Student: Which surface does the binder cover? The target is an AcrR family transcriptional regulator from Alphaproteobacteria: MTDDMNASSQETALPRSHAERTSRTRRAILVAAASEFVAHGLEGANIEAIATSAGVNKALVYRHFSRKEVLFRHVLEDAYRTMRDAEEKLQMPDDPVAALDRLTAFTFDYYTENPGFLTLVGIENLHGGDNIRDSDPDAVHAGNIARMVAGILERGANAGLFRSGIDPVELWLSISGLCWATVSTVHTIRFNFGRDLLDRQERAVRLAHIQEMIRRYTLRPDHL

The starting binder is: SQELLEAFQEMDKQVLKALDEAQSPEELKQMIEDLIENAENPITKEMLEEILERANAAPPDATLSDVIYAVVDAIMEIEEEVEEAMQ

In silico complex, binder last:
């Protein structure tokens, strides 16, 4: 698309062309903002730095998002949508034990490969969830993962492999919490225990440990 | 052209700083009023007055975000006028 739309976005401007430029600009701002928020937090983030990194002037950032808090909310929504998209592509084995191992590995790999996501969620929790409260529910709710866990537990219980009565949300919180701690505390663990949980070999040992904890919790005693 | 561009850049910088700092529609409007009062360049002053007029045109129940959108739209309209005048 060129500026020759009668030299001024006149009556015949291609809507798709304008929508594509606006969408690319909005995305560039969101990407730049995510980096700035990860590096400096919500309060420390600088709108001028975001504009420069996105290749736009500061006025255009304000035109798309009006305030830094609005921008942060959209960054957070985008981060959750990205994770939900990855979850939807996850293919689960029929074997419920293998399915739990797969889900645990997926979650572990996602967090270790996307530490910025954990940082953004941490920033929001530091602020008491004020920004996520106004977020798109479809972007931030974990309904699909909870149903996936419930399905795995049901299949395992019906097959006589898993204990009955396990709360799917509690199991998910345990899986995600163990994976989360690996990334969110990596620096203090290095100093406190002399372990680098993100080193390639130590990552593999850590994942295997988490998977074993989850298996021992979920399996009936006669299947241990 | 050069005088218009310099006046625009001065107005733009001052107003965008006010957007960074304002916490309410009333505070934003007051900051723009203060900029108008202290403006030494009459072209800059006229641009700031246009910005304030646009902010004041917002409904009484407008949120800070609504007023910011109106102010930014006005900045961009002035920018287009300056660019056309420089051609």
């Amino acid at each position: 698309m060129t500026d020759d739309m009668n030299a001024s976005s006149q009556e015949t401007a291609l809507p798709r062309s304008h929508a594509e430029r606006t969408s690319r600009t909005r995305r560039a701002i969101l990407v730049a903002a995510a980096s700035e928020f990860v590096a400096h937090g919500l309060e420390g983030a600088n709108i001028e730095a975001i504009a420069t990194s996105a290749g736009v002037n500061k006025a255009l950032v304000y035109r798309h998002f009006s305030r830094k808090e609005v921008l942060f909310r959209h960054v957070l929504e985008d981060a959750y949508r990205t994770m939900r998209d990855a979850e939807e592509k996850l293919q689960m084995p029929d074997d419920p034990v293998a399915a739990l191992d797969r889900l645990t590995a997926f979650t572990f790999d996602y967090y270790t490969e996307n530490p910025g996501f954990l940082t953004l969620v941490g920033i929001e929790n530091l602020h008491g969830g004020d920004n996520i409260r106004d977020s798109d529910p479809d972007a931030v709710h974990a309904g699909n993962i909870a149903r996936m866990v419930a399905g795995i537990l049901e299949r395992g219980a019906n097959a006589g492999l898993f204990r009955s009565g396990i709360d799917p949300v509690e199991l998910w919180l345990s899986i995600s919490g163990l994976c989360w701690a690996t990334v969110s505390t990596v620096h203090t663990i290095r100093f406190n225990f002399g372990r680098d949980l993100l080193d390639r070999q130590e990552r593999a040992v850590r994942l295997a440990h988490i998977q074993e904890m989850i298996r021992r919790y979920t399996l009936r005693p006669d299947h241990l | 052209s050069q005088e218009l561009l310099e006046a625009f850049q001065e107005m733009d910088k001052q107003v965008l700083k006010a957007l960074d700092e304002a916490q309410s529609p009333e505070e934003l409007k007051q900051m723009i009023e203060d900029l108008i009062e202290n403006a030494e360049n009459p072209i800059t002053k006229e641009m700031l007055e246009e910005i304030l007029e646009r902010a004041n045109a917002a409904p009484p129940d407008a949120t800070l975000s609504d007023v910011i959108y109106a102010v930014v739209d006005a900045i961009m309209e002035i920018e287009e006028e300056v660019e056309e005048a420089m051609q």

Tutor: The site is a helical patch and adjoining loop, comprising target Ile47 and much of the stretch from Lys58 to Val70. Every structure and binding effect here is a prediction, not an experimental measurement.

Student: What do the binder mutations D20E, S65Q and D73P do in the first trial?

Tutor: Asp20 is in helix 1, Ser65 and Asp73 in helix 4, but the start has no reliable placement, so their contacts are unknown. The variant is predicted to bind worse and is dropped. It too lacks a placement; proline may disturb helix 4.

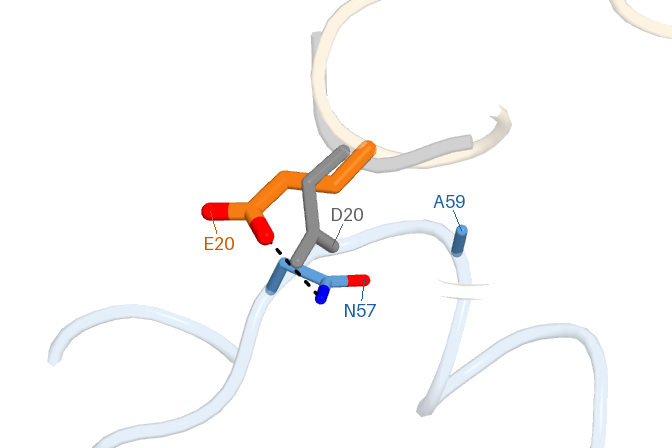
D20E near target Asn57 and Ala59, with the old side chain gray, the new one orange and target residues blue. Dashes in these pictures mark polar contacts in a single prediction; only those that persist from model to model count as bonds in the text.

Student: And Y69E?

Tutor: Tyr69, in helix 4, likewise has no known partners. Predicted affinity decreases, so the start remains the incumbent. With docking still uncertain, no contact explains why.

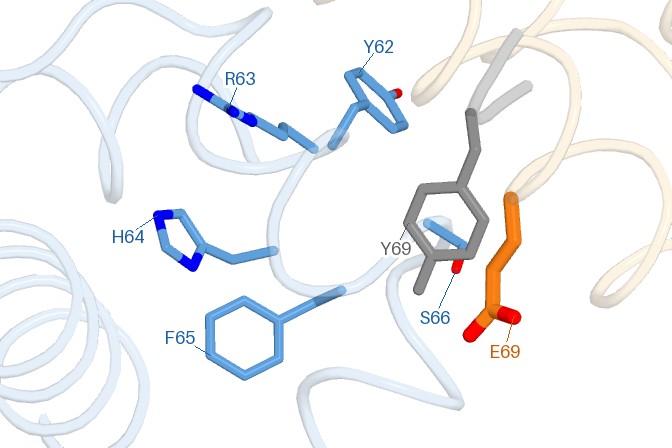
Y69E beside target residues Tyr62 through Ser66.

Student: What about D12E, L19I, E37K and E79Q?

Tutor: The first two are in helix 1, the others in helices 2 and 4, all without established contacts. The set is predicted to be helpful and becomes the incumbent. A credible pose appears: Ile19 rests against target Tyr62, Glu12 grazes target Asn57 and Ala59, and Lys37 and Gln79 make no lasting contact. No single mutation can take the credit.

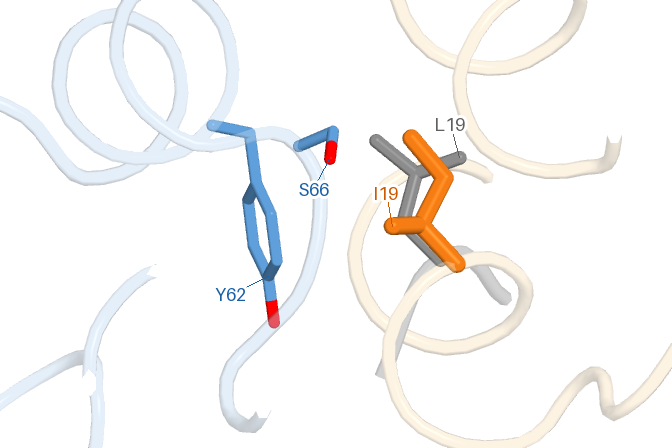
L19I with target Tyr62 and Ser66.

Student: How does A58Q fare?

Tutor: Binder Ala58 sits in a loop, with no steady hold on the target. The mutation is predicted to be harmless, without real gain, and is not kept. Glutamine finds no partner either, which probably explains the indifference.

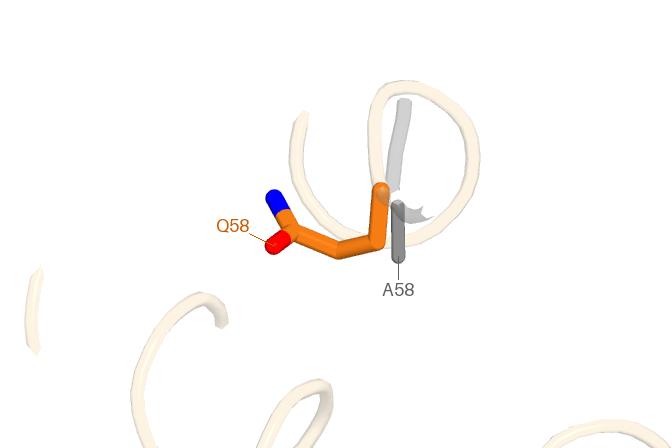
A58Q, with no target residue close enough to draw.

Student: Suppose we combine E12Q, I19E, D20E and Y69W?

Tutor: Glu12 brushes target Asn57 and Ala59, and Ile19 meets Tyr62. Asp20 forms a salt bridge with target Lys58 and a hydrogen bond to Tyr62, while Tyr69 lies against target Arg63 and Ser66. Predicted affinity decreases sharply, and the incumbent stays. The pose becomes unreliable. Placing a charge against the target's aromatic ring could be costly, though any of these mutations might contribute.

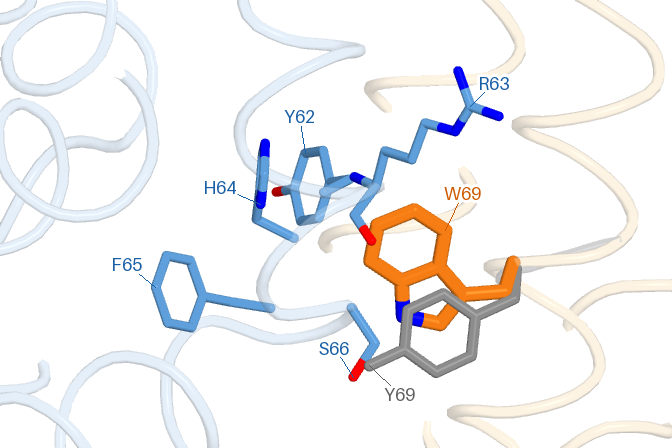
Y69W alongside target Tyr62, Arg63 and Ser66.

Student: What happens with D20K and L64W?

Tutor: Asp20 engages target Lys58 and Tyr62; Leu64, in helix 4, leans on target Arg67. The pair is predicted to be very harmful and is discarded. No dependable pose survives. Lysine plausibly turns attraction to Lys58 into repulsion, but tryptophan's bulk may matter too.

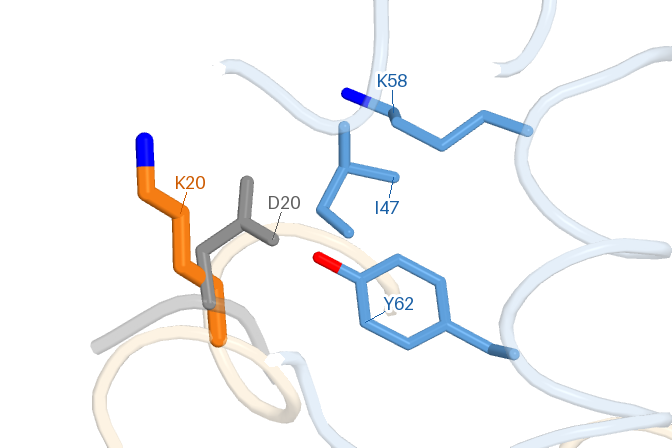
D20K with target Ile47, Lys58 and Tyr62.

Student: And Y69N alone?

Tutor: Tyr69 covers target Arg63 and Ser66. This variant is predicted to bind far worse, so tyrosine stays. Docking becomes uncertain, suggesting that small, polar asparagine cannot replace the ring's nonpolar surface.

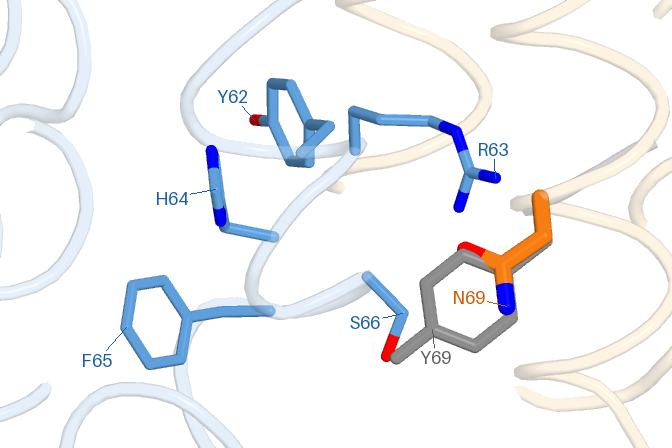
Y69N facing target Tyr62, Arg63 and Ser66.

Student: What does E21Y do?

Tutor: Glu21, in helix 1, has no persistent target contact. Predicted affinity increases, making this the incumbent. Tyr21 has none either, so the contacts leave the gain unexplained.

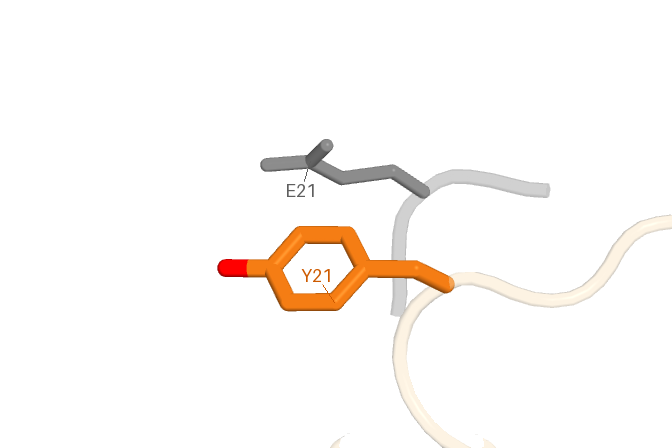
E21Y, with no target residue within drawing range.

Student: How about D20E, I68A, Y69R and M76L?

Tutor: Asp20 holds target Lys58 and Tyr62. Along helix 4, Ile68 touches target Ser66 and Arg67, Tyr69 touches Arg63 and Ser66, and Met76 touches Ala59, Leu60 and Arg63. A large decrease in predicted affinity leaves the incumbent in place. There is no trustworthy pose. Alanine may remove packing and arginine may repel target Arg63, but the effects cannot be separated.

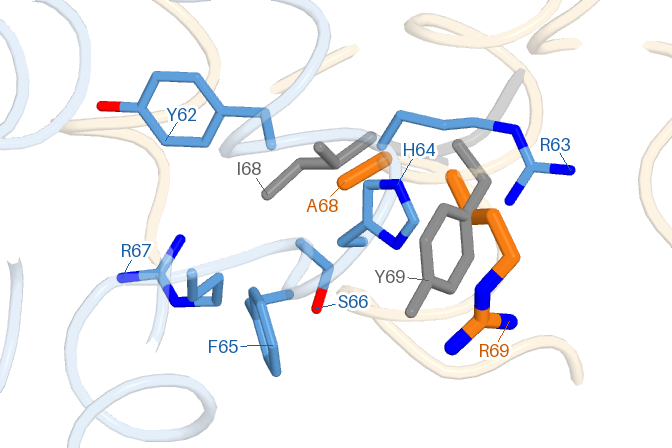
Y69R and I68A against target residues Tyr62 through Arg67.

Student: What comes of I19M with L64F?

Tutor: Ile19 contacts target Tyr62, and Leu64 contacts target Arg67. The pair is predicted to bind better and is carried forward. Both new residues keep those partners, while binder Asp20 gains a hydrogen bond involving backbone with Tyr62, and binder Ile68 now reaches that tyrosine too. Flexible methionine may settle against the ring, or phenylalanine may stack well on arginine.

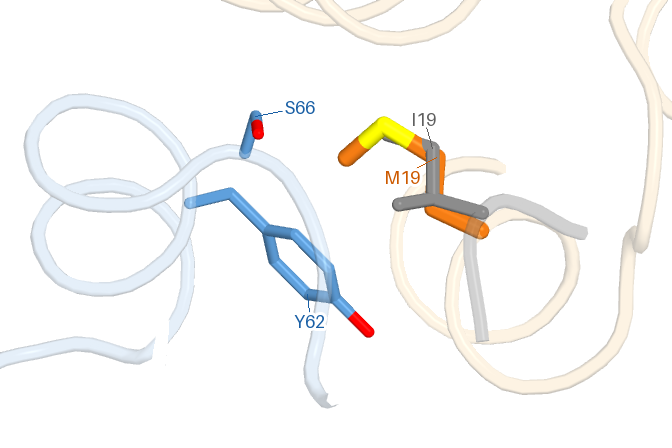
I19M near target Tyr62 and Ser66.

Student: And the trial with E3A, Y69L and M76F?

Tutor: Glu3, in helix 1, has no regular target partner. Tyr69 rests on target Arg63 and Ser66, and Met76 now meets only Arg63. Predicted affinity increases, giving a new incumbent. Ala3 stays uninvolved, Leu69 keeps tyrosine's partners, and Phe76 spans target Ala59, Leu60 and Arg63, although binder Ile68 loses Tyr62. Broader hydrophobic coverage at 76 may help, and position 69 apparently can do without a ring.

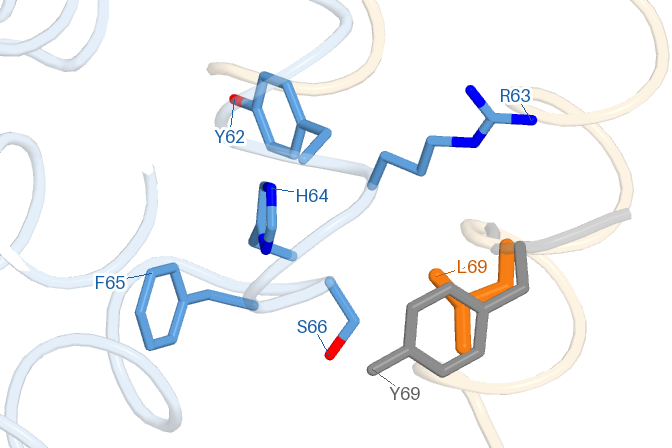
Y69L next to target Tyr62, Arg63 and Ser66.

Student: What about V72I, D73T and F76R?

Tutor: All lie in helix 4. Val72 sits against target Tyr62 and Arg63, Asp73 skims Arg63, and Phe76 covers Ala59, Leu60 and Arg63. The combination is predicted to be strongly harmful and is set aside. Its placement is unreliable. Arginine would bring positive charge to a greasy patch beside another arginine, a plausible but unisolated cause.

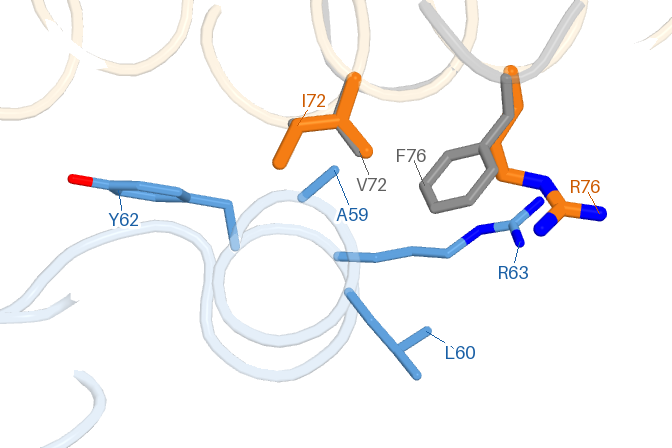
F76R and V72I with target Ala59, Leu60, Tyr62 and Arg63.

Student: How do D20R, I68F and F76Y compare with the incumbent?

Tutor: Asp20 bonds to target Lys58 and Tyr62, Ile68 meets Ser66 and Arg67, and Phe76 lies over Ala59, Leu60 and Arg63. The variant is predicted to bind much worse and is not adopted. No convincing pose remains. Charge reversal near target Lys58, crowding at binder position 68 or a buried hydroxyl at 76 could each be responsible.

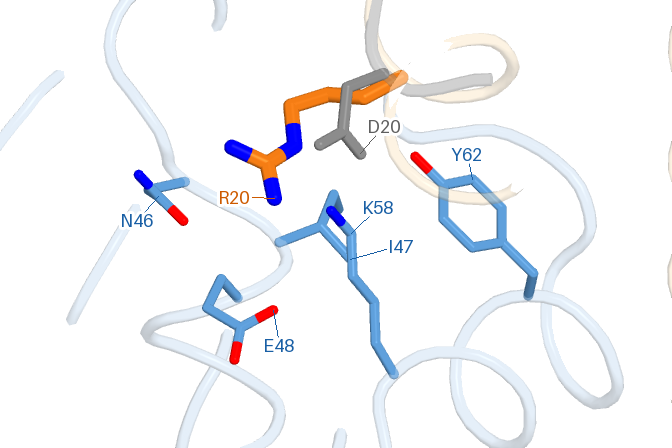
D20R among target Ile47, Glu48, Lys58 and Tyr62.

Student: And L16T, M19Q, D20R and F76Y?

Tutor: Leu16, in helix 1, nestles against target Lys58, Ala59 and Tyr62. Met19 touches Tyr62, and Asp20 and Phe76 have the partners just described. Predicted affinity decreases steeply; the incumbent stands. The pose is again uncertain, perhaps because three nonpolar side chains become more polar while the salt bridge loses its acid.

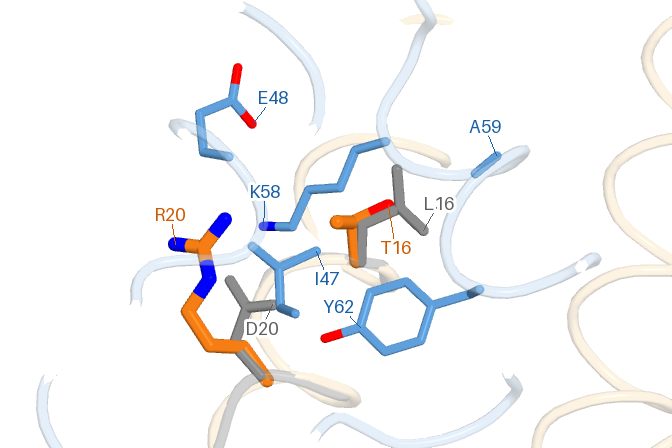
D20R and L16T near target Ile47, Lys58, Ala59 and Tyr62.

Student: What does M19L with E33K do?

Tutor: Met19 lies on target Tyr62; Glu33, in helix 2, has no stable target contact. The pair is predicted to be harmless but no improvement, so it is left out. Leu19 still meets Tyr62, binder Leu16 loses that contact, and Lys33 stays unengaged. Position 19 seems to accept several nonpolar shapes.

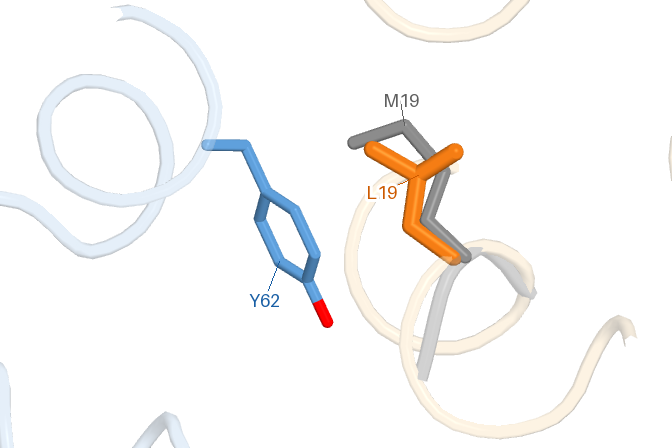
M19L beside target Tyr62.

Student: Which design is best overall?

Tutor: The incumbent, carrying E3A, D12E, L19M, E21Y, E37K, L64F, Y69L, M76F and E79Q. It is predicted to bind far better than the start, with a confidently modelled interface: SQALLEAFQEMEKQVLKAMDYAQSPEELKQMIEDLIKNAENPITKEMLEEILERANAAPPDATFSDVILAVVDAIFEIQEEVEEAMQ

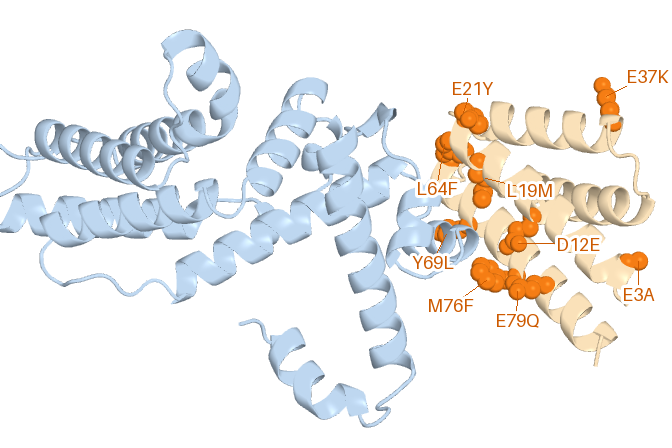
The whole final complex, with the target pale blue, the binder pale orange and side chains that differ from the start as orange spheres.

Student: So what does this target want from a binder?

Tutor: The predictions favor two largely nonpolar helical faces with polar anchors. On helix 1, they favor Leu16 and a nonpolar residue at 19 against target Tyr62, plus Asp20 pairing with target Lys58 and hydrogen bonding to Tyr62.

On helix 4, they favor Phe64 and Ile68 against target Arg67, leucine or tyrosine at 69 over Arg63 and Ser66, Val72 against Tyr62 and Arg63, and Phe76 across Ala59, Leu60 and Arg63. Binder Ser65 adds a hydrogen bond to target Ser66.

They argue against asparagine or glutamate at binder position 69. More tentatively, since these mutations always come with others, avoid replacing Asp20, even with glutamate, putting polar residues at 16, 19 or 76, or facing the target's Lys58 and Arg63 with positive charge.